Biochemist: How does a nanobody grip a surface where arginines and acidic side chains sit among small, uncharged residues? Our target is a putative ester cyclase from Hansschlegelia.

The target sequence is: MTRDELEALYRRYIACLNERRLDEAESFYWDELLYNGERMSRAEWRARAIEDSFAAMPDLQWSVEKLVIEEDFVAARLRDTATLTREWQGLRPTGRRAAFGENVFYRFRDGRIDEVWSIADVVALASPDPA

The starting nanobody is: QVQLVESGGGLVQAGGSLRLSCAASGYTYILDSMGWYRQAPGKERELVAGILLSNGVTYYADSVKGRFTISRDNAKNTVYLQMNSLKPEDTAVYYCAADRDDGEIIEYWGQGTQVTVSS

Predicted structure:
């Protein structure tokens, strides 16, 4: 897969997430993957990484700020926006839309993702210190 | 700039319904989301409901889920809040809000409209 093809595929994946086309979004993954070092099924990834986030942040959106592609590896700097509507991961919600950064590394194999490393600076979603 | 004007507030009995409207004017094409917040006396302003303008996704505070519905009319740049099964604890000033992401979240607020729910 060429660099341009992989970029187009990745941007389509992000569009699927933003448009809530989740069945299409999960098809970008193999049926098993490593997520932050933990082996999980695609169904477990969808439940834990995506659907749980949408339950707490129904308006979650991703924007690609930087994209680096080398062979089968994609590194993305994302700008995420969300409104935390309930307590999530120990964070008490402000109820106001916030932006935060996310860095994600993906390994593709035969056109599908089989490894992800993700870290997001989610403290911006939290009370107690409103600006 | 962007201006937001609320209407539809008033006095209603518990169990009743009201529909709030928020008309946006000005540079409305830059907005990412619109929604409603409320503030009761002595309390902090809190989220009620919002809608993401790019894809129509809606979100709600847990206290209003199933009772309130946010919707929009793109042709008029207007957002509505249908409030059903109203309770005395819904009494507050309701503010229309909108925002955009321009490297930072920039918020716009209406003047507010009073909703009073009597028992």

Structural biologist: It has to accommodate those charges while covering the surface between them. The structures and binding changes here are all computed, with none measured. Numbering runs sequentially along each chain, without an antibody scheme.

Initially, the binder's Asp32 and Asp99 pair with target Arg97, Asp101 with target Arg79, and Glu107 with target Arg96.

Biochemist: What does L52K/S54G do in CDR2?

Structural biologist: This candidate is predicted to bind far more weakly. Binder Leu52 rests against target Asp59 and Gln61, while Ser54 grazes Gln61. The candidate cannot be placed reliably, so contacts offer no explanation.

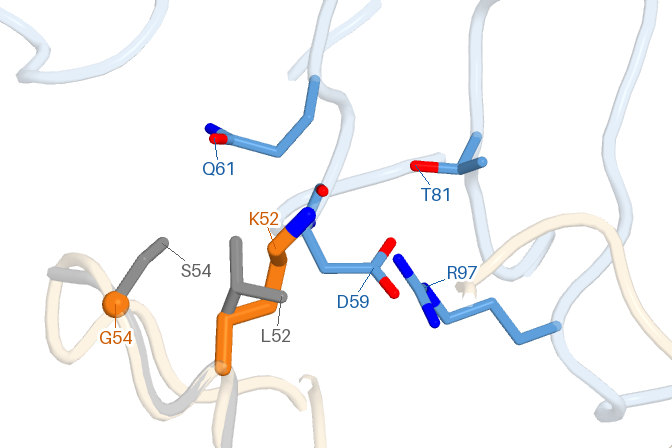
L52K/S54G is overlaid on the parent's pose near target Asp59 and Gln61, with old side chains gray, new ones orange and target residues blue. Dashes in these pictures mark polar contacts in a single prediction; the description keeps to bonds found in a majority of the models.

Biochemist: And L52F/R100D?

Structural biologist: It is predicted to bind more tightly and becomes the parent sequence. Binder Phe52 meets the same target residues as leucine, perhaps covering them better with its broad ring. Position 100, in CDR3, has no steady contact either way. The pose also shifts, moving framework Tyr37's hydrogen bond from the target's Gly95 backbone to Thr83.

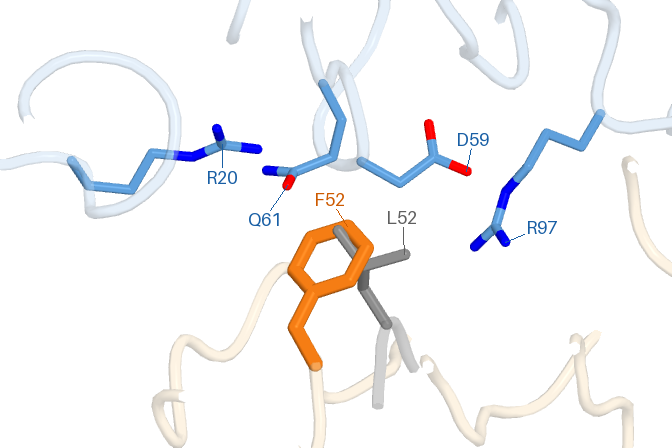
L52F is shown with target Arg20, Asp59, Gln61 and Arg97.

Biochemist: What about S33D/D99F?

Structural biologist: Predicted binding is tighter, and both changes join the parent sequence. In CDR1, binder position 33 trades a hydrogen bond to target Arg97 for a salt bridge. In CDR3, Phe99 lies against that arginine, which Asp99 only brushes in the shifted pose. A carboxylate and an aromatic ring plausibly suit arginine's charged, flat tip, though their contributions are not separated.

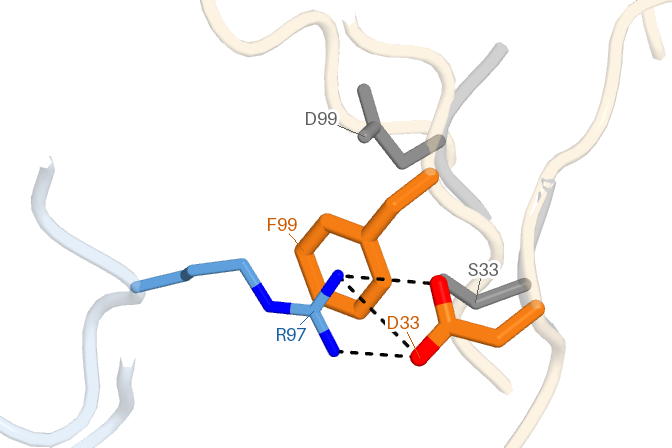
S33D/D99F is shown with target Arg97.

Biochemist: How does D33E/E107W fare?

Structural biologist: It is expected to bind much more weakly. Binder Glu33 keeps the Arg97 salt bridge but approaches the target's negative Asp59. In CDR3, Trp107 touches target Arg97 and gives up glutamate's bridge to Arg96. Either repulsion or the lost pairing could be responsible.

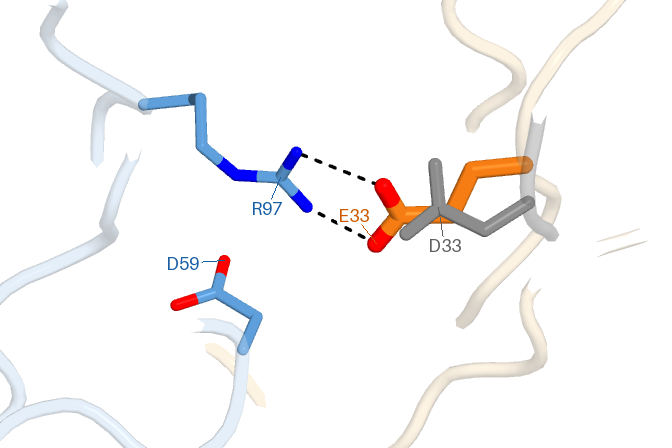
D33E is shown with target Asp59 and Arg97.

Biochemist: And D100R/I106Y in CDR3?

Structural biologist: Predicted binding is about the same, so the parent sequence stays. Neither position steadily touches the target, before or after. Since Arg100 returns without evident cost, Phe52 probably explains the earlier gain.

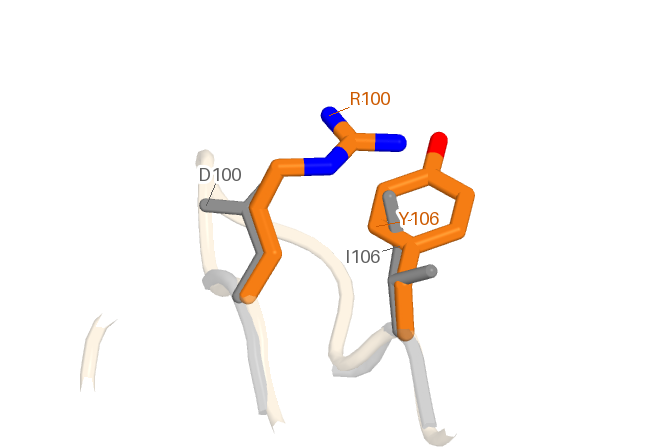
D100R/I106Y is shown, with no target residue close enough to draw.

Biochemist: What happens with D33E/F52I?

Structural biologist: The prediction is far weaker binding. Binder Glu33 again bridges to target Arg97 while nearing Asp59, and Ile52 retains phenylalanine's contact with target Gln61. Elsewhere, binder Val57 leaves target Arg20 and Tyr59 loses its hydrogen bond to Arg97. Charge repulsion is again a suspect, alongside the missing ring.

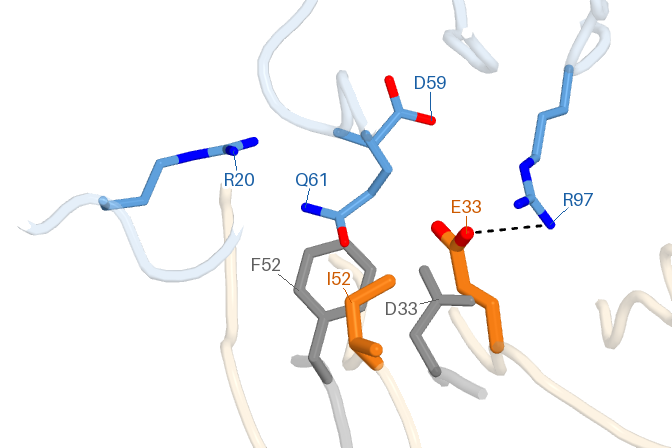
D33E/F52I is shown with target Arg20, Asp59, Gln61 and Arg97.

Biochemist: And D33K/D101S?

Structural biologist: This pair is predicted to bind far more weakly. It removes the acids that pair with target Arg97 and Arg79. A lysine near Arg97 could be repelled, but no dependable pose emerges to confirm that.

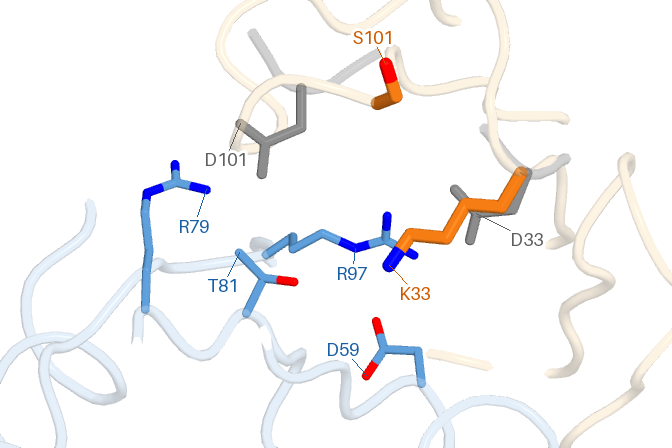
D33K/D101S is overlaid on the parent's pose near target Asp59, Arg79 and Arg97.

Biochemist: What of F99S/I105F in CDR3?

Structural biologist: Modelled binding is much weaker. Binder Ser99 hydrogen-bonds to target Arg97 in place of the ring contact. Ile105 fits against target Thr81, Arg97, Ala98 and Ala99, whereas Phe105 loses the alanines. The backbone hydrogen bond from binder Gly103 to target Arg79 also goes. Poorer nonpolar packing at either position may explain the loss.

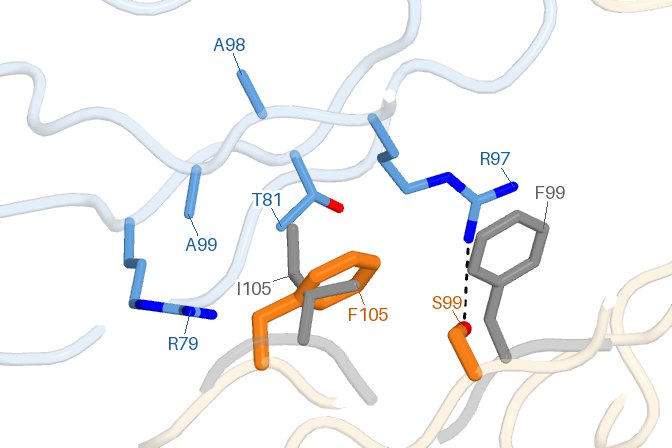
F99S/I105F is shown with target Thr81, Arg97, Ala98 and Ala99.

Biochemist: How about D33N/D101E?

Structural biologist: It is predicted to bind far more weakly. The pose changes, and both residues lose their salt bridges. Neutral binder Asn33 merely skims target Thr83, Gly95 and Arg97, while Glu101 grazes Arg97 instead of pairing with Arg79. Keeping a charge evidently does not guarantee keeping its partner.

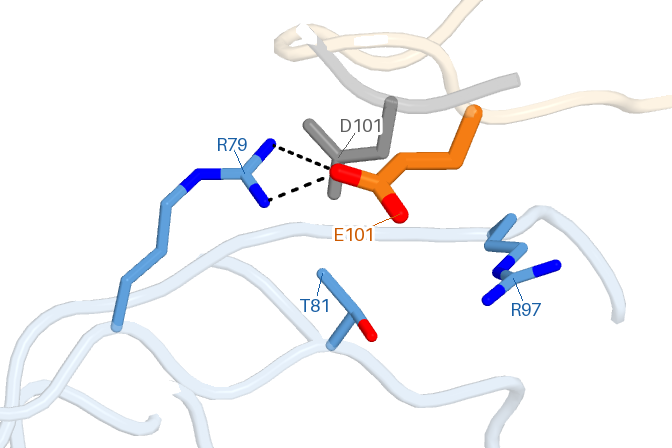
D101E is shown with target Arg79, Thr81 and Arg97.

Biochemist: And N55H/D101W?

Structural biologist: Predicted binding is essentially unchanged, and neither change is kept. In CDR2, His55 makes fuller contact with target Glu19 than asparagine does. Binder Trp101 lies against target Arg79 and Ala99, while the salt bridge and Gly103's hydrogen bond disappear. Added packing may offset those losses.

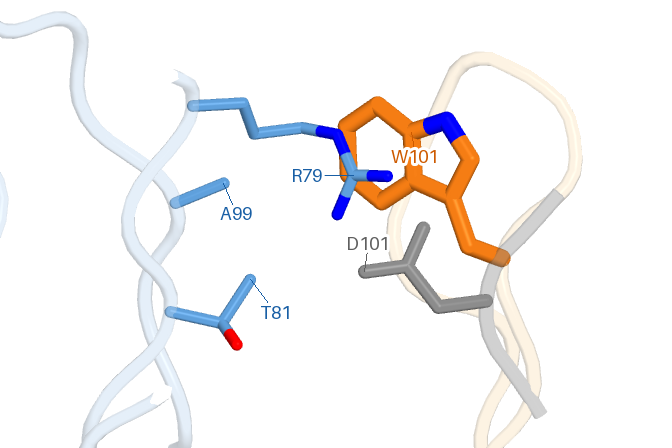
D101W is shown with target Arg79, Thr81 and Ala99.

Biochemist: What does D33E/G103A give?

Structural biologist: Much weaker binding is predicted. Binder Ala103 loses glycine's backbone bond to target Arg79, and Glu33 still bridges to Arg97 close to Asp59. Glutamate's extra methylene is the common suspect in these large losses, although it never appears alone.

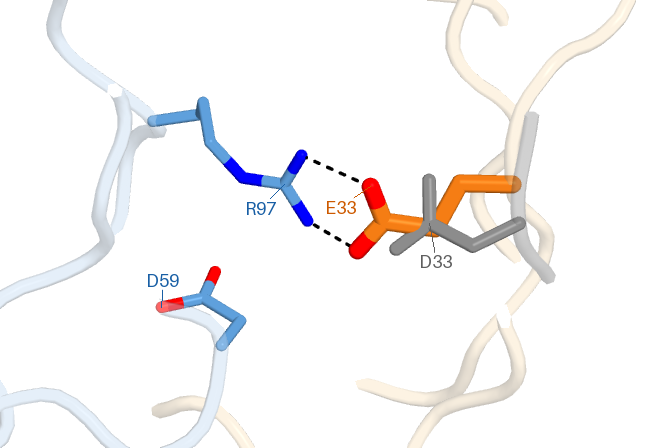
D33E is shown with target Asp59 and Arg97.

Biochemist: And Y59F/E104G?

Structural biologist: It is predicted to bind about as tightly, leaving the parent sequence in place. In CDR2, Phe59 keeps tyrosine's contacts with target Pro58 and Asp59 but lacks the hydroxyl that bonds to Arg97. Binder position 104 only brushes target Arg79 either way. Gly103's bond goes too, so both hydrogen bonds look dispensable.

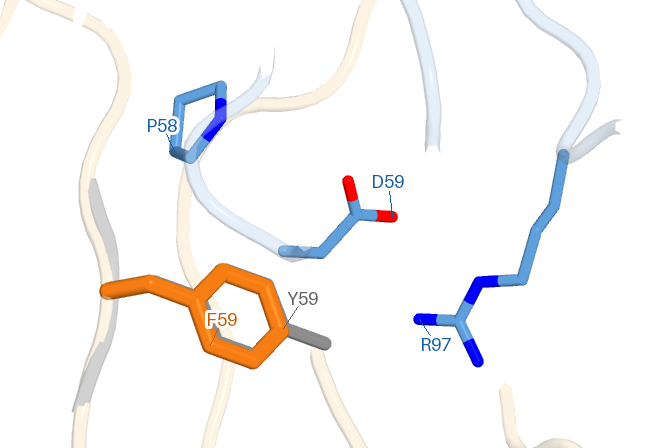
Y59F is shown with target Pro58, Asp59 and Arg97.

Biochemist: What about Y59V/I105H?

Structural biologist: This candidate is expected to bind far more weakly. Binder Val59 still touches target Pro58 and Asp59, without the ring or hydroxyl. His105 gains a hydrogen bond to the target's Arg97 backbone but loses Thr81 and Ala98. A flat ring may fit that patch less well than branched isoleucine, though the smaller valine could also contribute.

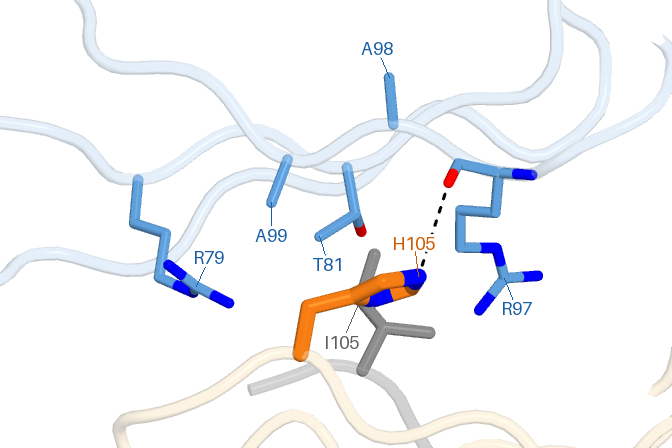
I105H is shown with target Thr81, Arg97, Ala98 and Ala99.

Biochemist: How does D33N/F52Q compare?

Structural biologist: It is predicted to bind more weakly. Binder Asn33 replaces the salt bridge with hydrogen bonds to target Asp59 and Arg97, and Gln52 contacts target Asp59 instead of Gln61. Binder Asp32 picks up a bridge to Arg97, which may cushion the loss.

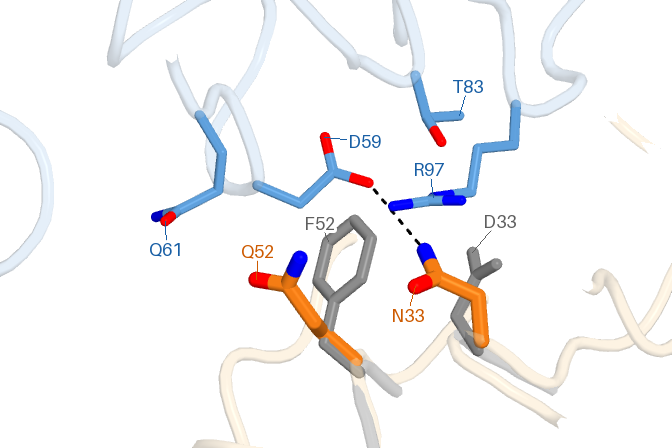
D33N/F52Q is shown near target Asp59, Gln61 and Arg97, with the parent overlaid on the new pose.

Biochemist: And D33Y/G103H?

Structural biologist: Predicted binding becomes far weaker. Binder Tyr33 leans on target Arg97 without a salt bridge, while His103 preserves the backbone bond to Arg79. The missing charge is a likely cause, although added bulk at either position may matter.

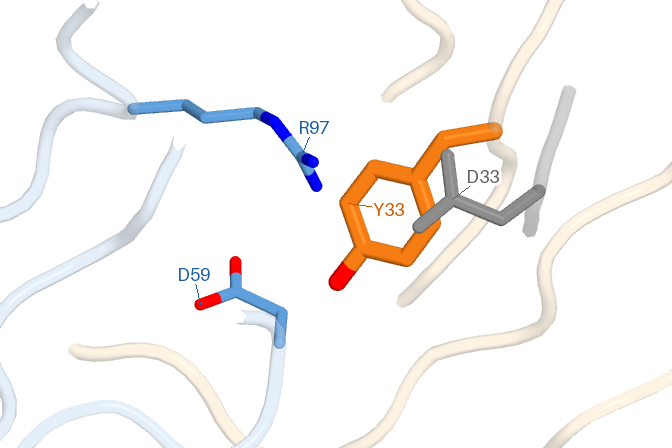
D33Y is shown with target Asp59 and Arg97.

Biochemist: What happens with V57T/Y59F in CDR2?

Structural biologist: The prediction shows little difference, so neither is adopted. Binder Thr57, similar in shape to valine, keeps its contacts with target Glu19 and Arg20. Phe59 again retains target Pro58 and Asp59 while giving up the Arg97 hydrogen bond.

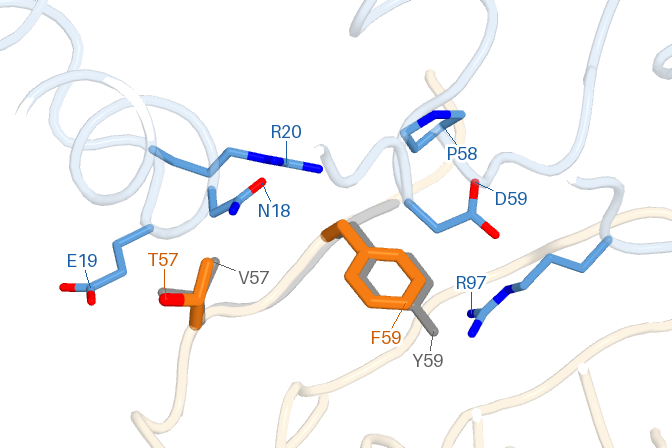
V57T/Y59F is shown with target Glu19, Arg20, Pro58, Asp59 and Arg97.

Biochemist: And Y29S/I30S in CDR1?

Structural biologist: Predicted binding stays about level, and the parent sequence stands. Neither the large side chains nor the serines make lasting target contact, which probably explains the tolerance.

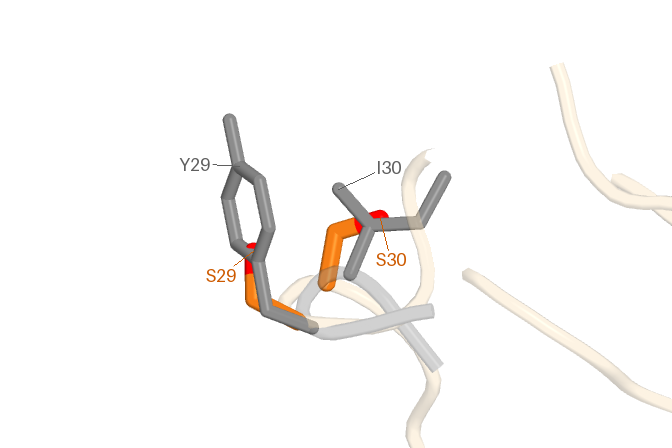
Y29S/I30S is shown, with no target residue close enough to draw.

Biochemist: Which design is best overall?

Structural biologist: The one carrying S33D/L52F/D99F/R100D. It is predicted to bind far more tightly than the start, with a confidently modelled interface.

Its sequence is: QVQLVESGGGLVQAGGSLRLSCAASGYTYILDDMGWYRQAPGKERELVAGIFLSNGVTYYADSVKGRFTISRDNAKNTVYLQMNSLKPEDTAVYYCAAFDDDGEIIEYWGQGTQVTVSS

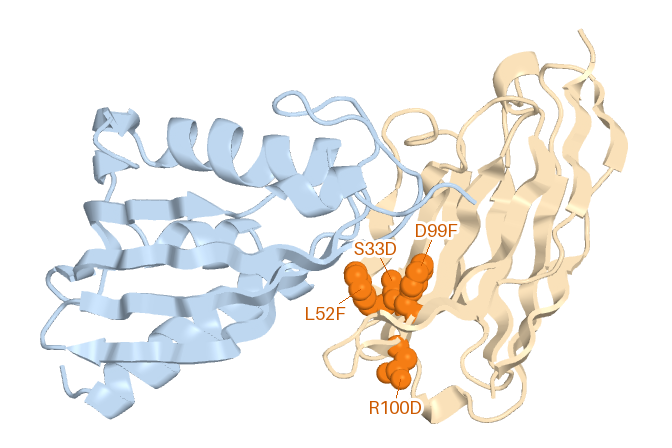
The whole complex shows the target in pale blue and the binder in pale orange, with side chains that differ from the start as orange spheres.

Biochemist: So what does this target want from a binder?

Structural biologist: The predictions favor meeting target Arg97 with a short acid and an aromatic ring, the binder's Asp33 and Phe99. They also favor Phe52 against target Gln61, branched Ile105 against Thr81, Ala98 and Ala99, and a ring at binder position 59 over target Pro58, with the hydroxyl optional.

Binder Glu107 pairs with target Arg96 and Asp101 with Arg79, though tryptophan at 101 appears tolerated. Framework Tyr37 and Leu47 add contacts around target Thr83, while binder positions 29, 30, 100 and 106 look permissive.

Because the changes come in pairs, individual roles remain inferences. Still, the predictions argue against lengthening, neutralizing or reversing the acid at binder position 33, dropping the rings at 52 and 99, or putting a ring at 105.